# Tuning a nanobody against a ketopantoate reductase domain

A lysine on a helical face of the target is held by two aspartates of the starting nanobody, while two more binder side chains rest against it. The target is a bacterial protein containing a ketopantoate reductase C-terminal domain. All structures and binding effects described here are computed, and none has been measured.

Target sequence: MKILKNPFWEKFLLISAFSGVGAVTRVPIGIIRSFPETRKLLNDAMKEVMQVANARGVNLDQISLKKTWDFFDNLPPQGTASMQRDIMDGKPSELESQTGTIVRYGKESNVPTPINTFIYNSLLPVEKIARGLLNIAG

Starting nanobody: QVKLEESGGGLVQAGGSLRLSCAASGSTFSDYDMGWFRQAPGKEREFVADISGGRGIKYYADSVKGRFTIYRDNYKNTVYLQMNSLKPEDTAVYYCNAWDVLDQRDYWGQGTQVTVSS

In silico complex, binder last:
Amino acid sequence: MKILKNPFWEKFLLISAFSGVGAVTRVPIGIIRSFPETRKLLNDAMKEVMQVANARGVNLDQISLKKTWDFFDNLPPQGTASMQRDIMDGKPSELESQTGTIVRYGKESNVPTPINTFIYNSLLPVEKIARGLLNIAG
Amino acid sequence: QVKLEESGGGLVQAGGSLRLSCAASGSTFSDYDMGWFRQAPGKEREFVADISGGRGIKYYADSVKGRFTIYRDNYKNTVYLQMNSLKPEDTAVYYCNAWDVLDQRDYWGQGTQVTVSS
Repeated sequence: MKILKNPFWEKFLLISAFSGVGAVTRVPIGIIRSFPETRKLLNDAMKEVMQVANARGVNLDQISLKKTWDFFDNLPPQGTASMQRDIMDGKPSELESQTGTIVRYGKESNVPTPINTFIYNSLLPVEKIARGLLNIAG
Repeated sequence: QVKLEESGGGLVQAGGSLRLSCAASGSTFSDYDMGWFRQAPGKEREFVADISGGRGIKYYADSVKGRFTIYRDNYKNTVYLQMNSLKPEDTAVYYCNAWDVLDQRDYWGQGTQVTVSS
């Protein structure tokens, strides 16, 4: 019997990794995918999401990863993620429900998520400022 | 353009251990996610494990998790698969794979036989 993939996790793989990397780099997909450093960063961020999904019983594999890269490689080069745009605009974003979910699920499952945790921690102060929970003066 | 050469296969008793090696020759090793697949007689080639070129993010098939460890030495351009607690079900030809993250191309080795006797 084949393990059925959760459609939520396949979409989440794409959205959470792109949103997180986009928000910290502040550039569109055309830049992210063309620079070896950010392209490898995005690849590793996705592999962390795949590890978390696997630990929760959802089998994301090399096929899922390659399909997601096909999608990114065919996006218009100016493409940006909605969480990325919200953060760049100083607005409340979906940081908690996207990158934050990977970090929390990783902790719950004993799956290290150092890249997504770095992204989350780096974005958290500006998210709190946007929500009126932290001010620039301290 | 990358050439892969596997070694370390052989015959081992159930419960035993083997370490497979795959030496890569070619350009930038860190641009490749390196991995192992296996194919038993009469079965399709199946994923075993891989490790990313960036930060070394590892991923394992459920059937080998906890028994197999993948790691890479970027100085030697080599990926390893440490196989412990081997079972007869692990008997297969093991293929080294390099996936170039930058252009999405796959490269394959010739394979090395692992036979686990009961």

Residues are numbered sequentially along each chain, not by an antibody scheme.

## 1. Ser30 to Pro and Ser52 to Ile

Binder Ser30, in CDR1, grazes target Lys40. Ser52, in CDR2, hydrogen bonds to target Asp44 and rests against Lys47, the doubly held lysine. The predicted effect of mutating both is strongly negative, and the start remains the running best. No reliable pose emerges. Isoleucine removes a bonding hydroxyl and proline restricts the backbone, so either could be responsible.

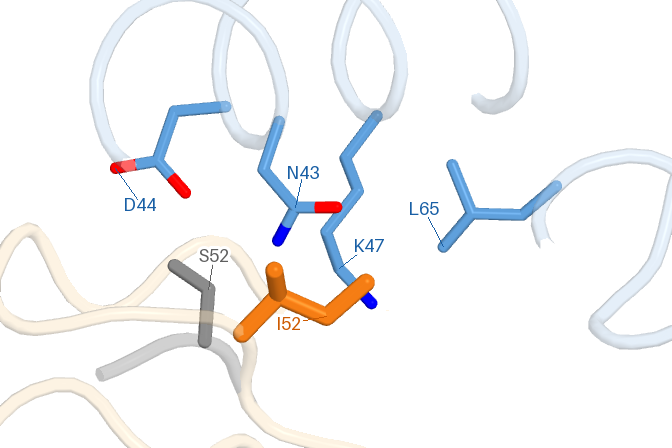
Ser52 to Ile, laid onto the earlier pose near target Asp44 and Lys47, with the old side chain gray, the new one orange and target residues blue. Here and below, any dashes link polar atoms that lie close in one sampled model; a bond that most other predictions lack is treated as absent in the text.

## 2. Ser52 to Asn and Lys58 to Gly

In CDR2, Ser52 contacts target Asp44 and Lys47, while the Lys58 backbone hydrogen bonds to target Gln51. This design has a large negative predicted effect and cannot be placed with confidence. Position 52 may lack room for anything larger than serine, though glycine could also loosen the neighboring backbone.

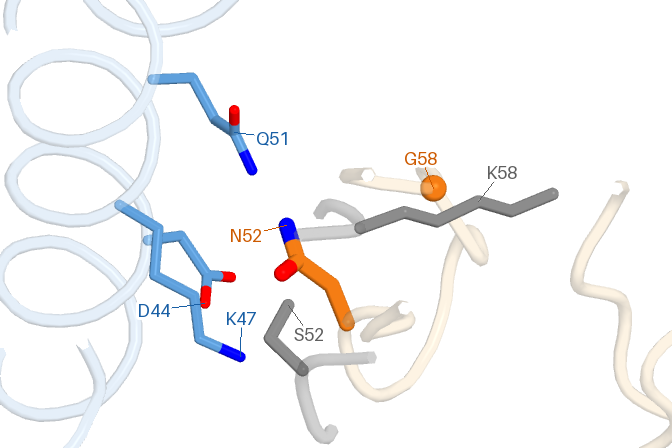
Ser52 to Asn and Lys58 to Gly, with target Asp44, Lys47 and Gln51.

## 3. Gln104 to Asn

Gln104 in CDR3 lies against target Trp69 and hydrogen bonds to target Asp70 and Asp73. The predicted effect is sharply negative, leaving no dependable pose. Asparagine keeps the amide but is one methylene shorter, which suggests that reach matters here.

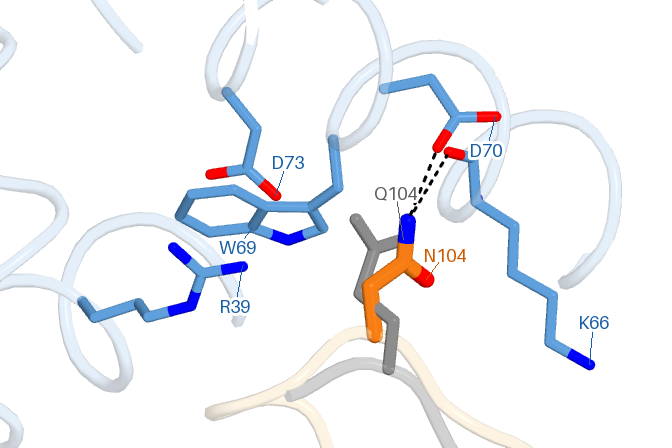
Gln104 to Asn, with target Trp69, Asp70 and Asp73.

## 4. Asp50 to Glu and Val101 to Asn

Asp50 in CDR2 forms a salt bridge with target Lys47 and a hydrogen bond with Gln62. Val101 in CDR3 touches target Asn43 and bonds through its backbone to Arg39. Together the mutations have a strongly negative predicted effect, and the binding geometry becomes uncertain. A longer acid may misalign the salt bridge, or asparagine may pack less well than valine.

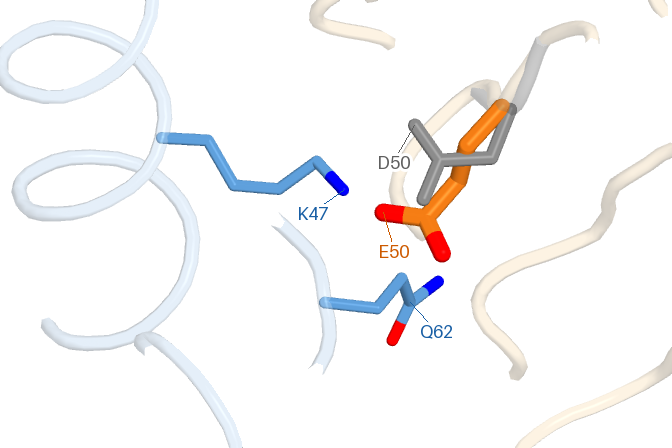
Asp50 to Glu, laid onto the earlier pose beside target Lys47 and Gln62.

## 5. Lys58 to Ile

Binder Lys58 meets target Gln51 through a backbone hydrogen bond. The predicted effect is negative. That bond survives, but binder Ser52 loses its packing against target Lys47, and binder Asp33 comes close to the like-charged target Asp44. The branched side chain may shift the loop, though its own contacts do not explain the loss.

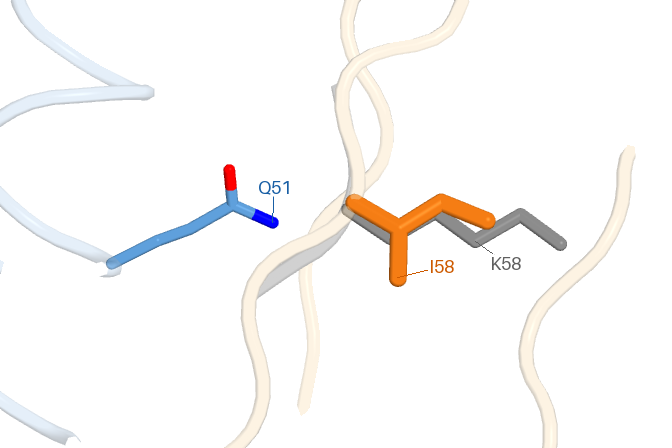
Lys58 to Ile, with target Gln51.

## 6. Ile57 to Val and Leu102 to Met

Ile57 in CDR2 sits against target Asp44 and Lys47, and Leu102 in CDR3 against target Pro36. With a positive predicted effect, this design becomes the running best. Val57 keeps the same partners, while Met102 reaches target Arg39 as well as Pro36. Flexible methionine may fit along the arginine's hydrocarbon stem, but the two mutations' contributions cannot be separated.

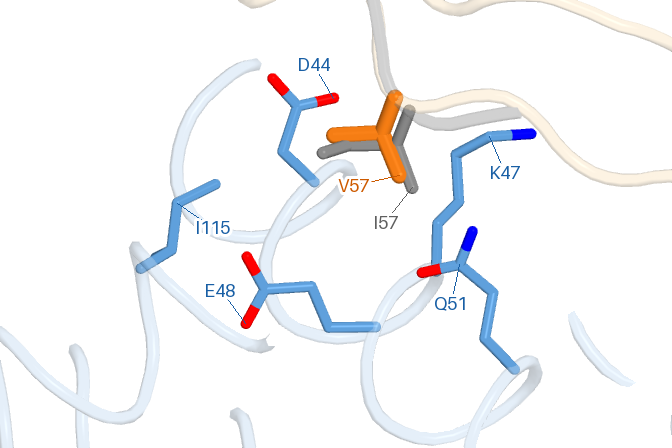
Ile57 to Val, with target Asp44, Lys47 and Glu48.

## 7. Asp106 to Pro

Asp106 in CDR3 makes a salt bridge with target Lys66. The mutation brings a large negative predicted effect, and no trustworthy pose is found. Proline removes the charge and constrains the backbone, and either change could unsettle the loop.

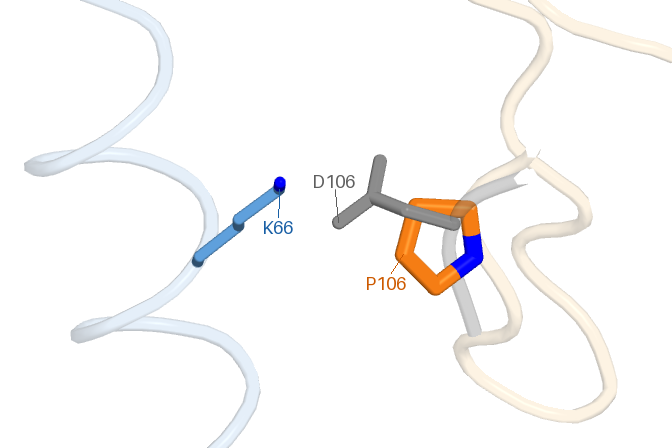
Asp106 to Pro, with target Lys66.

## 8. Asp31 to Glu and Asp106 to Gly

Both binder aspartates form salt bridges, Asp31 in CDR1 with target Lys40 and Asp106 with target Lys66. The predicted effect is strongly negative, and the complex cannot be modelled reliably. Both replacements at 106 remove its charge, a plausible common cause, although the longer acid at 31 may contribute.

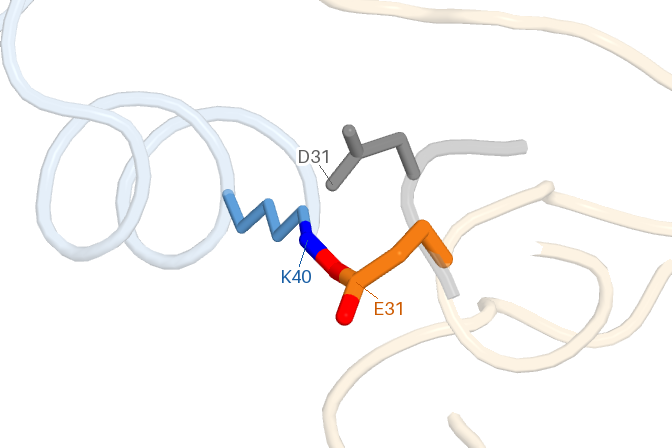
Asp31 to Glu, with target Lys40.

## 9. Arg55 to Lys and Tyr59 to Leu

In CDR2, Arg55 touches target Ile115 and bonds through its backbone to Asp44. Binder Tyr59 lies against target Met50, Gln51 and Asn54, hydrogen bonding to Asn54 and the Leu60 backbone. The predicted effect is positive, and both mutations join the running best.

Lys55 keeps arginine's contacts. Leu59 gives up the hydrogen bonds and nestles against target Lys47, Met50 and Gln51, while binder Val57 also reaches Gln51. A compact nonpolar side chain may suit this patch, though Lys55 could share the credit.

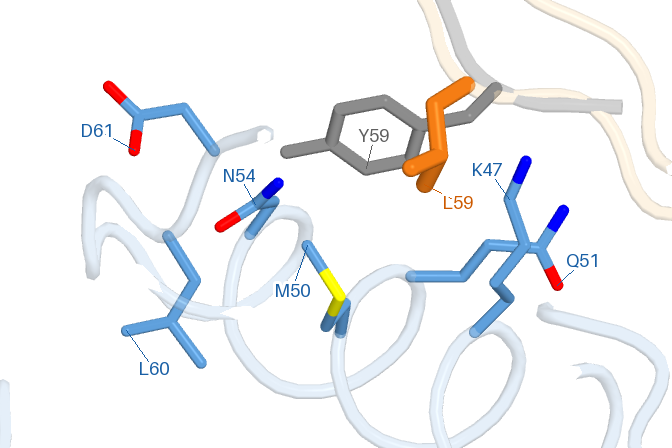
Tyr59 to Leu, with target Lys47, Met50, Gln51 and Asn54.

## 10. Leu59 to Met

Binder Leu59 contacts target Lys47, Met50 and Gln51. The predicted effect is roughly neutral, so leucine stays. Methionine touches the same residues, although binder Val57 loses target Gln51. The patch seems to accept either aliphatic side chain.

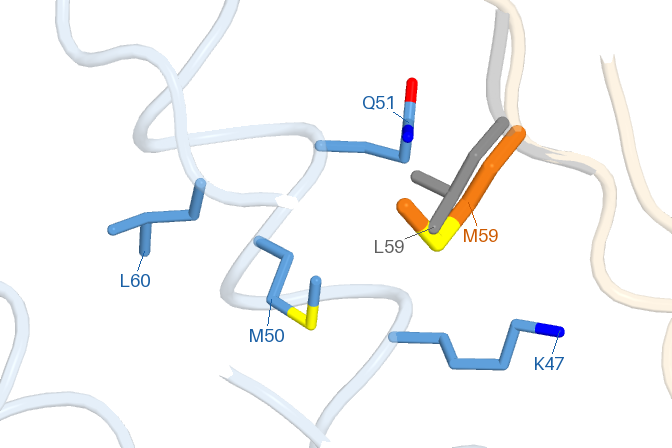
Leu59 to Met, with target Lys47, Met50 and Gln51.

## 11. Lys55 to Phe

Binder Lys55 rests on target Ile115, with a backbone hydrogen bond to Asp44. This mutation has a positive predicted effect and is carried forward. Phe55 retains both contacts and adds target Leu41. The ring probably covers these two hydrophobic residues better than a charged chain does. The gain comes even though binder Asp33 nears target Asp44 and binder Val57 loses target Gln51.

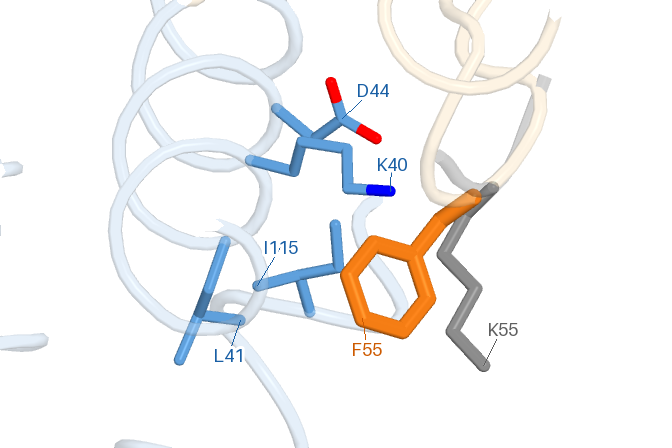
Lys55 to Phe, with target Leu41, Asp44 and Ile115.

## 12. Gly54 to Val

Gly54 in CDR2 only brushes target Lys40 and Asp44. The predicted effect is negligible, and the running best is unchanged. Val54 leans on target Lys40. Binder Phe37 gains target Gln62, and binder Val57 gains target Gln51 and a backbone bond to Lys47. These gains may be offset as binder Asp50 loses its bond to Gln62 and binder Leu59 its contact with Gln51.

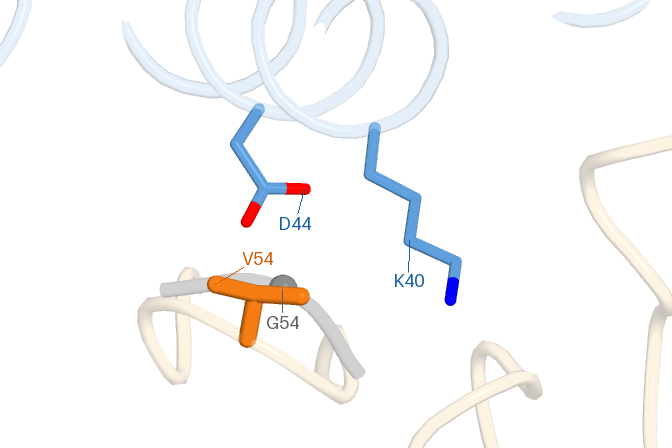
Gly54 to Val, with target Lys40 and Asp44.

## 13. Asp50 to Gln and Val57 to Gln

Binder Asp50 pairs with target Lys47 and bonds to Gln62, while binder Val57 touches target Asp44, Lys47 and Glu48. Here the predicted effect is strongly negative. Gln50 makes only a hydrogen bond to Lys47. Gln57 keeps valine's partners and adds a bond to Glu48, while binder Leu59 loses target Gln51. The missing salt bridge is a likely cause, but neither mutation is tested alone.

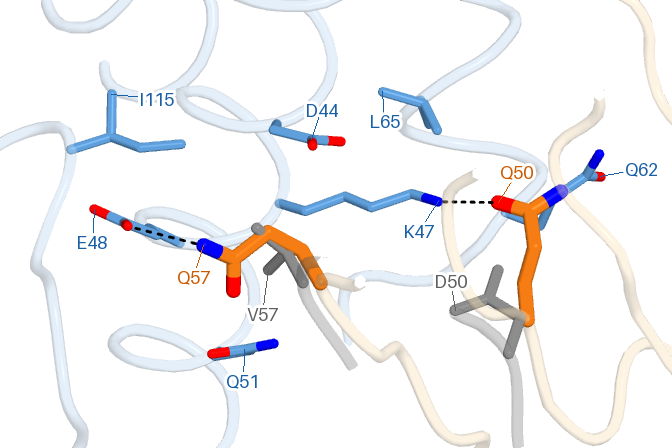
Asp50 to Gln and Val57 to Gln, with target Lys47, Glu48 and Gln62.

## 14. Val101 to Ile

Binder Val101 touches target Asn43 and makes a backbone bond to Arg39. The predicted effect is essentially neutral, so valine is retained. Isoleucine keeps those contacts and adds packing against target Arg39 and Lys40. Binder Ser30 and the Val57 backbone gain hydrogen bonds to target Lys40 and Lys47, respectively. Why the extra contacts bring no benefit is unclear.

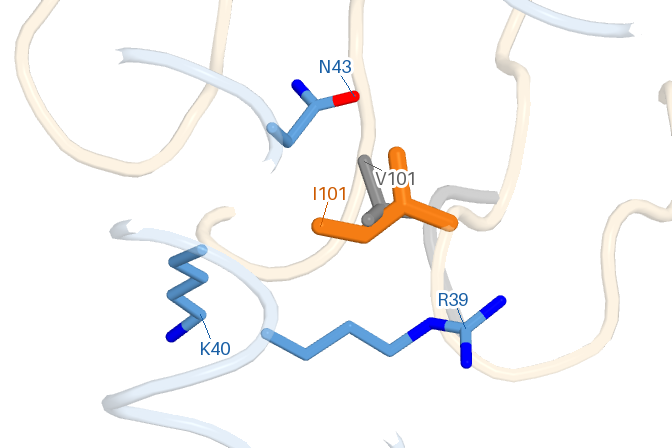
Val101 to Ile, with target Arg39, Lys40 and Asn43.

## 15. Phe55 to Asn

Binder Phe55 covers target Leu41, Asp44 and Ile115, with a backbone bond to Asp44. Replacing it has a negative predicted effect. Asn55 adds a side-chain hydrogen bond to Asp44 but loses Leu41. Binder Phe37 gains target Gln62, and binder Asp33 no longer crowds Asp44. Hydrophobic coverage appears to be worth more here than the extra polar bond.

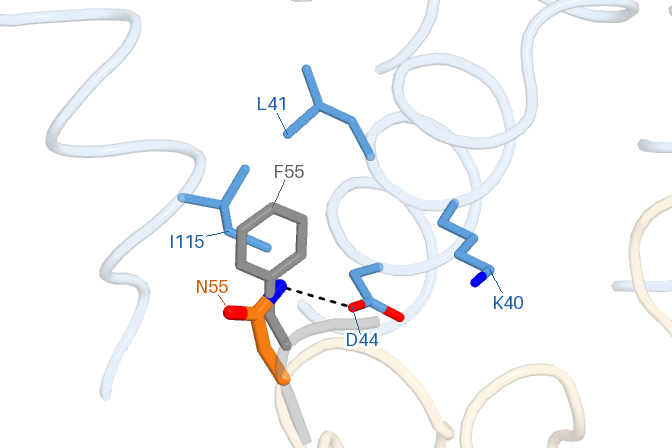
Phe55 to Asn, with target Leu41, Asp44 and Ile115.

## What the predictions favor

Design 11 is the overall best, with a large positive predicted effect relative to the start. It carries Arg55 to Phe (by way of Lys), Ile57 to Val, Tyr59 to Leu and Leu102 to Met, and its interface is modelled with confidence.

Final nanobody: QVKLEESGGGLVQAGGSLRLSCAASGSTFSDYDMGWFRQAPGKEREFVADISGGFGVKLYADSVKGRFTIYRDNYKNTVYLQMNSLKPEDTAVYYCNAWDVMDQRDYWGQGTQVTVSS

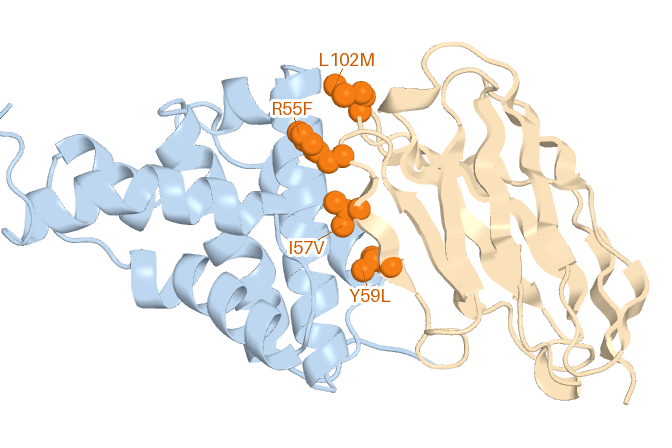
The final complex, with the target pale blue, the binder pale orange and side chains that differ from the start as orange spheres.

The predictions favor keeping the binder's acids opposite the target's lysines: Asp31 with Lys40, Asp33 and Asp50 with Lys47, and Asp106 with Lys66. They also favor a small hydroxyl at binder position 52 for target Asp44, and glutamine's full reach at 104 for target Asp70 and Asp73. The evidence at 31, 50 and 52 comes only from paired mutations, and Asp33 is untested.

Around these polar contacts, nonpolar packing is preferred. The clearest case is an aromatic ring at binder position 55, over target Leu41 and Ile115. Leucine or methionine suits 59, and Val57 and Met102 help as a pair. Binder Phe47 and Trp99 also supply packing but are never varied.

Extra bulk at 54 or 101 brings no predicted gain. The changes to avoid are removing salt-bridging charges, shortening Gln104, trading Phe55 for a small polar residue, and replacing Lys58 on the assumption that only its backbone matters.